Antibody Fv design against ribosomal protein uL11

The target was large ribosomal subunit protein uL11 from Leptospira interrogans serogroup Icterohaemorrhagiae serovar copenhageni.

Target sequence: MAAKKVVKQIKLQVEAGKANPAPPVGPALGQAGLNIMEFCKQFNERSKAQIGLKLPVVITVFSDRSFTFITKSPPAALLVKKAIGLETGSATPHTHKVGKITRKQLEEIAKTKMEDLNANDIDAAVNIIAGTCRSMGVTVEA

Starting Fv, numbered sequentially along each chain: VH: QVQLVQSGAEVKKPGASVKVSCKAFGYIFTWFAIHWVRQAPGQGLEWVGWIDTNNGETNYAQKFQGRVTMTRDTSISTAYMELSRLRSDDTAVYYCARTSLSHTGLSIWGQGTMVTVSS VL: DIQMTQSPSSVSASVGDRVTIACRASESISSGLNWYQQRPGKAPQLLIYAASHLQSGVPSRFSGSGSGTDFTLTINSLQPEDFATYYCQQDSSERWTFGGGTKLEIK

The predicted pose of the binder on its target:
């Protein structure tokens, strides 16, 4: 056998440290013939320190049924919710505000997102996250 | 900016203890564990352990079990590593470091704290 | 604990050369392998995570490959700032371990 070939990628969101065989993990990996428990063990160990974050995961499946995976930065909306303790956004964000976030909090989230992105413009990143806040009914304070 | 700032250099005698601090800036401290890594002069990197900054759970390298204690104070965004019963071979630079949101590679490092153990 | 073995322990090379550094794990770590660069007197800096993914801000002349137990860091077209010590590190198990390091020296 010369080299493994990639046969597919599986994209999931999994809570850090809490992967288990239940949906969505078990069905997705089982359909691809992967060892579900091996994935859960490795993901939980590698994400253990990030408890409380739901992480996007990309699993690369190879022709021999082995796999690798990476995690990606959570979406901005999820980070905003976590920072201010919000469970859901507003269905009518222009008329029903559901939370408040400070400029300092936005800057911290933006800096954290930029670590995972090859981006150098903090003001642009802050503006993008502020836009996310407006769309989910979160007011931005000074 | 995101950074970790450590306490200053320490000189200790064998048998003493040292406590190194690591203060986090520019990010939400409780979202990431703090790892401790040391490097003896002229030597490689050695993982000491980590602390979950939210709940205080720790995990230590086997070599340091019983001698190291990691704590944190979330009100001032500061992690601590205390190493007891110091020996001359504990002389090293001690780093704190943090992961990223998407992976466990140590992407943010403190400047290091030199701990010298000599009689 | 998982032992990480780097080879070679040192290598001499010239600006413009292509260099490869190997890292072997004592048991499978899938893709849970990170690479760090440490310049003299400085803290380590992350280069590669998850075996093959470039950290933000790292030049594209760095690449990582491998999975399971055998991993490689490759530096294409060495620059003067690349003369440093390189470490692999596994984060796939409960207790993390580093390789012994590879010192890259100017010829």

All structures and effects on binding were computed, not measured, and reflect how a structure prediction model judged the interface.

Trial 1 made VH S102T in CDR-H3 and was predicted to diminish binding. Neither the starting design nor this variant could be placed reliably on the target, so no contact explained the cost of the extra methyl group.

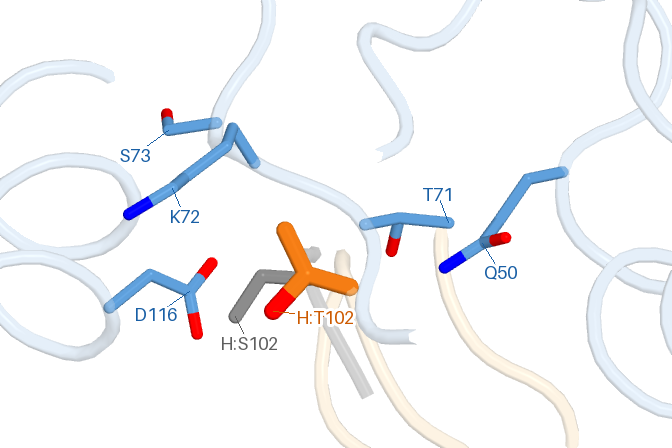
VH S102T, with the old side chain in gray, the new one in orange, and target Q50, T71, K72, S73 and D116 in blue. Only one of the repeated predictions is pictured each time, with dashes for its possible hydrogen bonds; the text follows the consensus of the predictions, so the two can differ.

Trial 2 paired VH W50Q in CDR-H2 with VL A50L in CDR-L2 and came out behind the start in the prediction. The binding mode remained uncertain, and the effects of removing one ring and enlarging another side chain could not be separated.

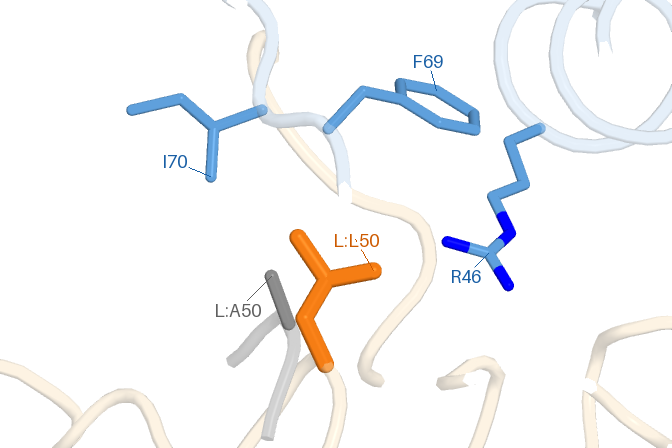
VL A50L with target R46, F69 and I70.

Trial 3, VH T104N in CDR-H3, brought a large predicted gain and became the running best. The Fv now took a well-defined position, with VH N104 hydrogen bonding to the backbone of target R46 in a helix. The amide may have helped, or the loop may have fitted better without the branched threonine.

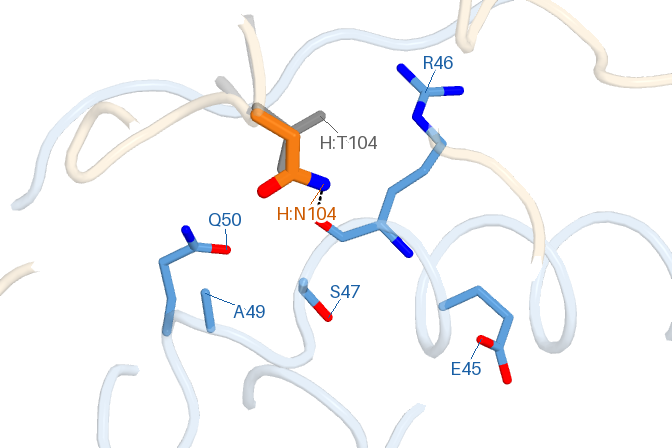
VH T104N with target E45, R46, A49 and Q50.

In trial 4, VL S30A in CDR-L1, computed binding went down. The serine had hydrogen bonded to the backbone of target F67 in a strand, whereas alanine, lacking a hydroxyl, rested against target Q42. CDR-H3 contacts shifted too, so the lost bond was not necessarily the cause.

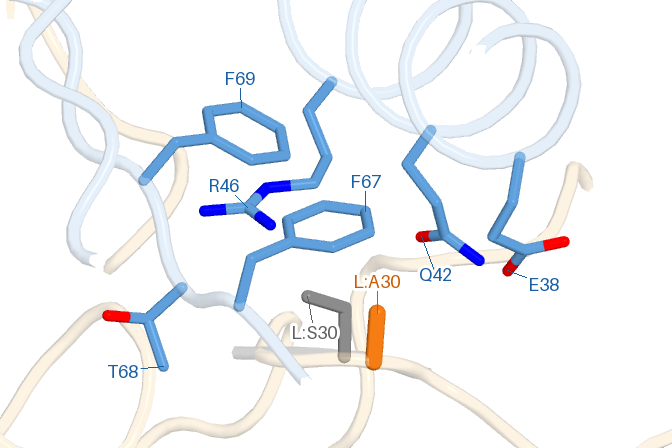
VL S30A with target Q42, F67, T68 and F69.

Trial 5 combined VH D52K in CDR-H2 with VH N104T and S107A in CDR-H3, and was predicted to bind worse. The lysine reached the backbone of target K48 and lay against target A49, where the aspartate had made no lasting contact. VH T104 touched target R46 and Q50 without the asparagine's hydrogen bond, and VH position 107 stayed unengaged. A salt bridge between VL D91 and target R46 also disappeared, so the losses may have outweighed the new contacts.

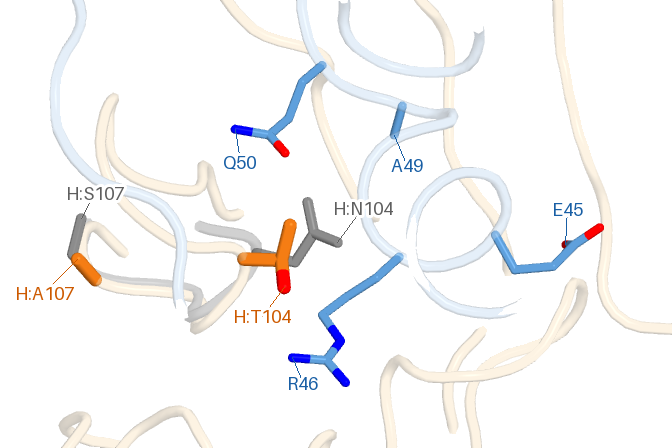
VH N104T and S107A with target E45, R46, A49 and Q50.

Trial 6, VH T99G in CDR-H3 with VL G32N in CDR-L1, gave a large predicted loss. VH T99 had had no consistent target partner and VL G32 had only grazed target R46, yet the complex became ill-defined. A looser CDR-H3 or crowding by the asparagine could have been responsible.

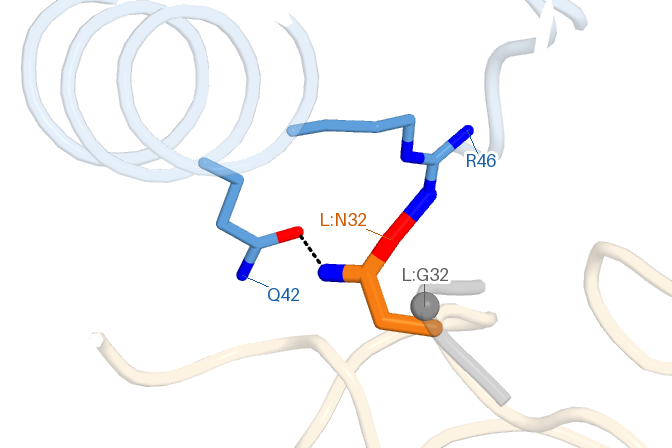
VL G32N with target Q42 and R46.

Trial 7 introduced VL S93R in CDR-L3 and was predicted to diminish binding. The serine had lightly touched target E45. The arginine instead ended up near target K41, suggesting repulsion between the two positive charges.

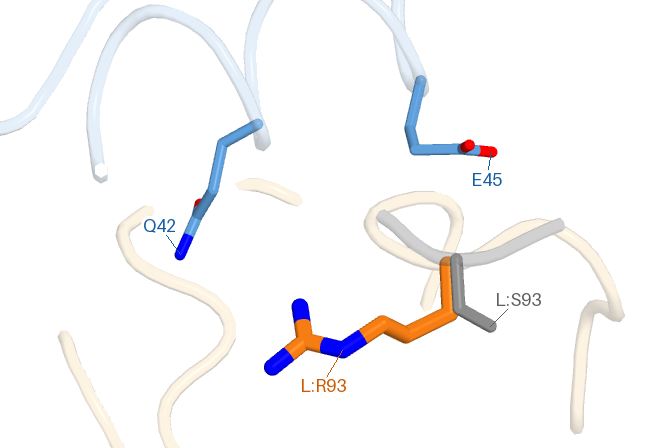
VL S93R with target Q42 and E45.

With VH S102Q in trial 8, computed binding went down sharply. The serine had nestled against target K72 and S73 while its backbone hydrogen bonded to target T71. The glutamine variant had no reliable placement, perhaps because the longer side chain prevented that close approach.

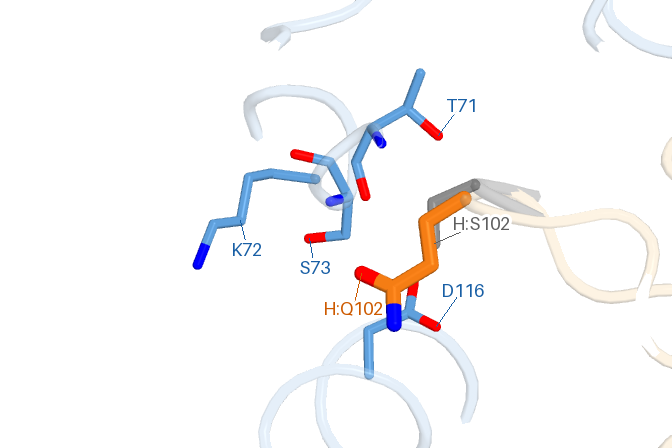
VH S102Q with target T71, K72, S73 and D116.

Trial 9, VL S30G, left predicted binding about level and was not kept. Glycine only brushed target Q42 and gave up the bond to target F67, while VH S100 gained one to target E115. The serine's bond therefore seemed dispensable, and the contacts did not clearly explain why alanine had fared worse.

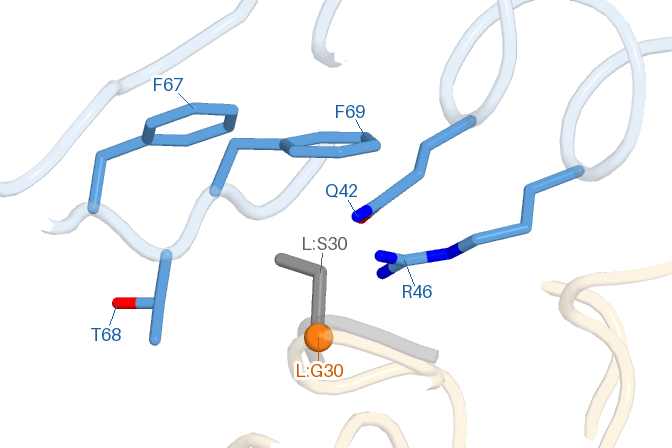
VL S30G with target Q42, R46 and F67.

Trial 10 joined VH S102T to VL I29V and S31I in CDR-L1 and came out far behind in the prediction. VL I29 had been marginal at the interface, but VL S31 had hydrogen bonded to target R46 and the backbone of target F69, and VH S102 had held target T71. With no dependable model of the new complex, the cause stayed open, although every replacement of VH S102 had accompanied a loss.

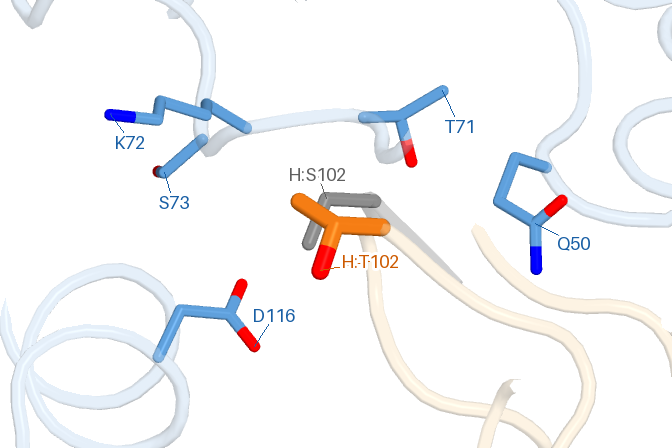
VH S102T with target T71, K72, S73 and D116.

Trial 11, VH N104T with VL S93G, was predicted to bind far worse. It removed the asparagine that bonded to target R46 and a serine that just reached target E45, and the Fv lost its defined position. This echoed the poor showing of VH T104 elsewhere, though the glycine may have contributed.

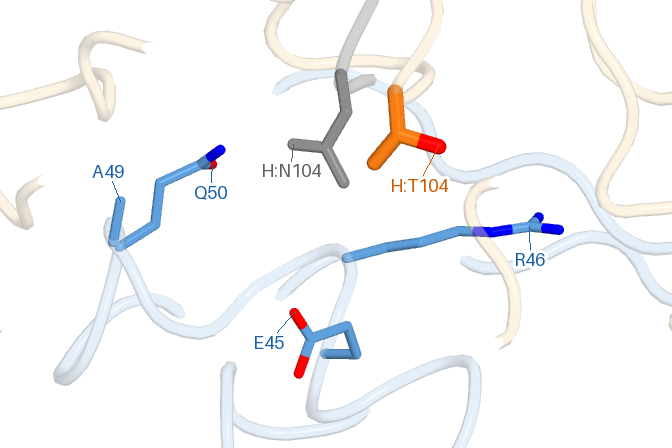
VH N104T with target E45, R46, A49 and Q50.

Trial 12 made VH N104P, VH S107L and VL S31I, which together were predicted to boost binding and were all carried forward. The proline only skimmed target R46 and Q50, so a hydrogen bond there was evidently not essential. The leucine lay against target E115, where serine had made no stable contact. The isoleucine kept the contact with target T68 but gave up the serine's hydrogen bonds. Meanwhile VH L101 reached target K113, and VH S102 gained bonds to target Q50 and D116. A better-seated CDR-H3 may have explained the gain, but no single substitution could be credited.

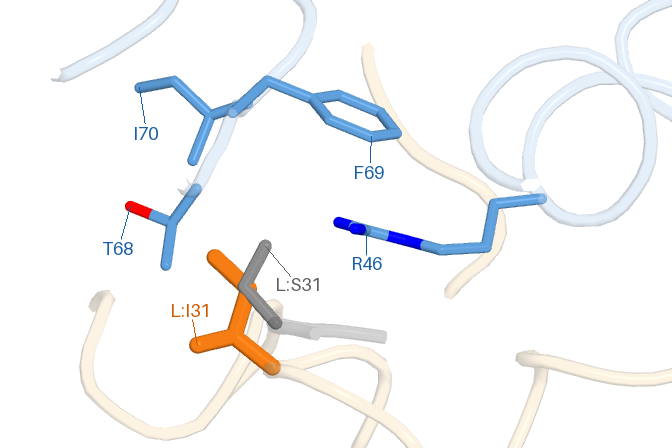
VL S31I with target R46, T68, F69 and I70.

A large predicted loss followed VH W50E, VH S100R and VL I31T in trial 13. The glutamate exchanged tryptophan's packing against target K48 for a salt bridge, but sat near the like-charged target E45. The arginine turned a hydrogen bond with target D116 into a salt bridge, and the threonine still touched target T68. VH W31, F32 and A33 lost contacts with target I109, T112 and A49, respectively. The new charge pairs apparently could not make up for the lost packing.

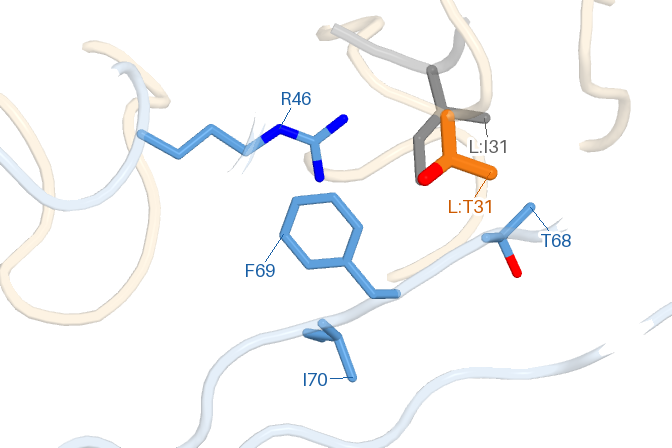
VL I31T with target R46, T68, F69 and I70.

Trial 14, VH I28F in CDR-H1 with VL E94R in CDR-L3, came out ahead in the prediction and became the running best. Isoleucine had touched only target E108, whereas the broader ring spread across target A83, Q105, E108 and I109 on a helical surface. VL R94 hydrogen bonded through its backbone to target E45 and K48, which the glutamate had scarcely reached. Wider packing and the removal of a negative charge near target E45 were both plausible contributors.

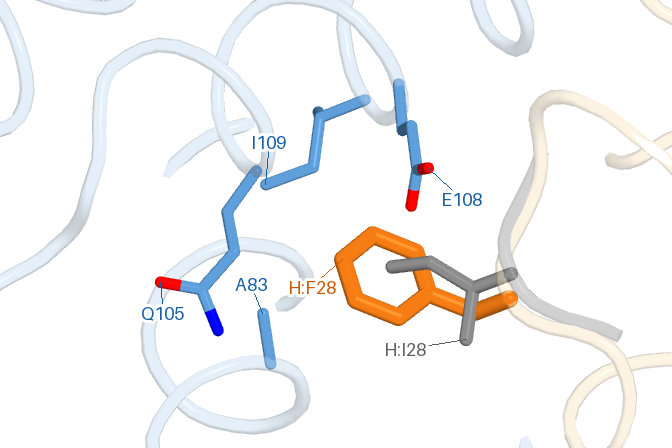
VH I28F with target A83, Q105, E108 and I109.

Trial 15 brought VH H103S in CDR-H3 together with VL I31W and G32W, and computed binding went down. VH position 103 made only faint contacts before and after. VL W31 covered target F67 through F69, and VL W32 bonded to target Q42 and leaned on target R46 and F69. However, VH A33, W50 and D52 lost their packing against target A49, K48 and I51, suggesting that the bulky rings displaced VH.

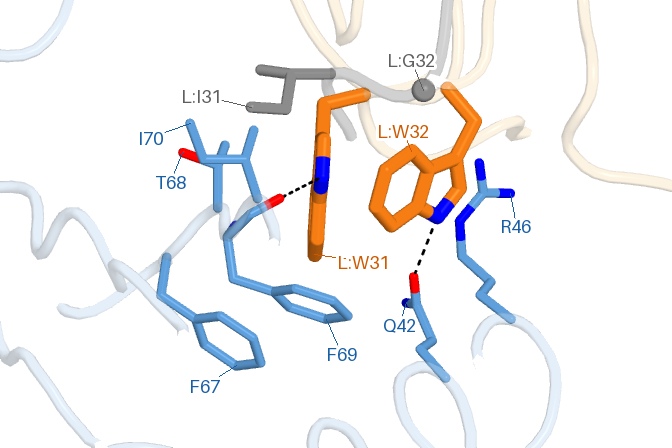
VL I31W and G32W with target Q42, R46, F67, T68 and F69.

Trial 16, the reversion VH L107S, left computed binding essentially unchanged, and the running best kept its leucine. The serine no longer touched target E115, and VH R98 lost its salt bridge to that residue, but VH W31 and N54 gained contacts with target I51. The leucine thus appeared unnecessary in this background.

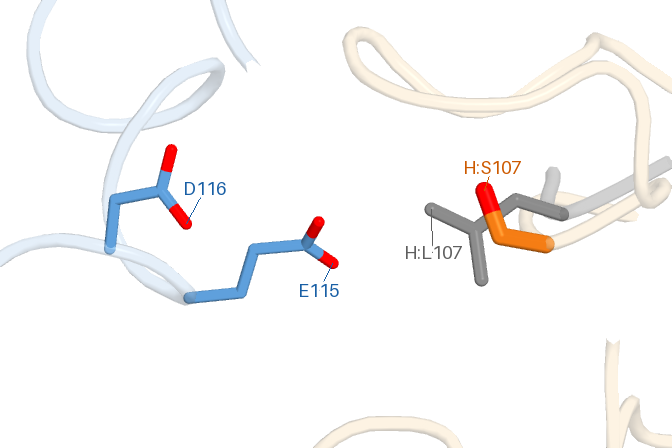
VH L107S with target E115 and D116.

The overall best was the design from trial 14, predicted to bind far better than the start and with a confidently modelled interface. It carried VH I28F, T104P and S107L, and VL S31I and E94R.

Final Fv: VH: QVQLVQSGAEVKKPGASVKVSCKAFGYFFTWFAIHWVRQAPGQGLEWVGWIDTNNGETNYAQKFQGRVTMTRDTSISTAYMELSRLRSDDTAVYYCARTSLSHPGLLIWGQGTMVTVSS VL: DIQMTQSPSSVSASVGDRVTIACRASESISIGLNWYQQRPGKAPQLLIYAASHLQSGVPSRFSGSGSGTDFTLTINSLQPEDFATYYCQQDSSRRWTFGGGTKLEIK

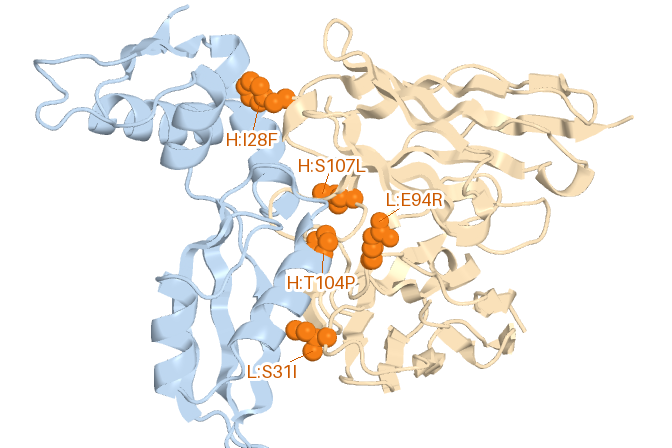
The final complex, with the target in pale blue, the Fv in pale orange, and side chains that differ from the start as orange spheres.

Overall, the predictions favored an interface led by VH. Aromatic VH F28, W31 and F32 covered the target helices around L79, A83, I109 and T112, and VH W50 lay against target K48 and I51. In CDR-H3, hydrophobic VH L101 sat among target P74, L79, T112 and K113, VH R98 paired with target E115, and the small polar VH S100 and S102 bonded to target D116. VL Q55 and S56 added hydrogen bonds along target E115 to N118, and the backbone of VL R94 held target E45 and K48. Several of these positions were never varied, so their roles rested on modelled contacts alone. The clearest preferences were for serine at VH 102 and for asparagine or proline over threonine at VH 104. The predictions disfavored designs that placed like charges together, as with VL R93 or VH E50, or added CDR-L1 bulk at the expense of VH packing.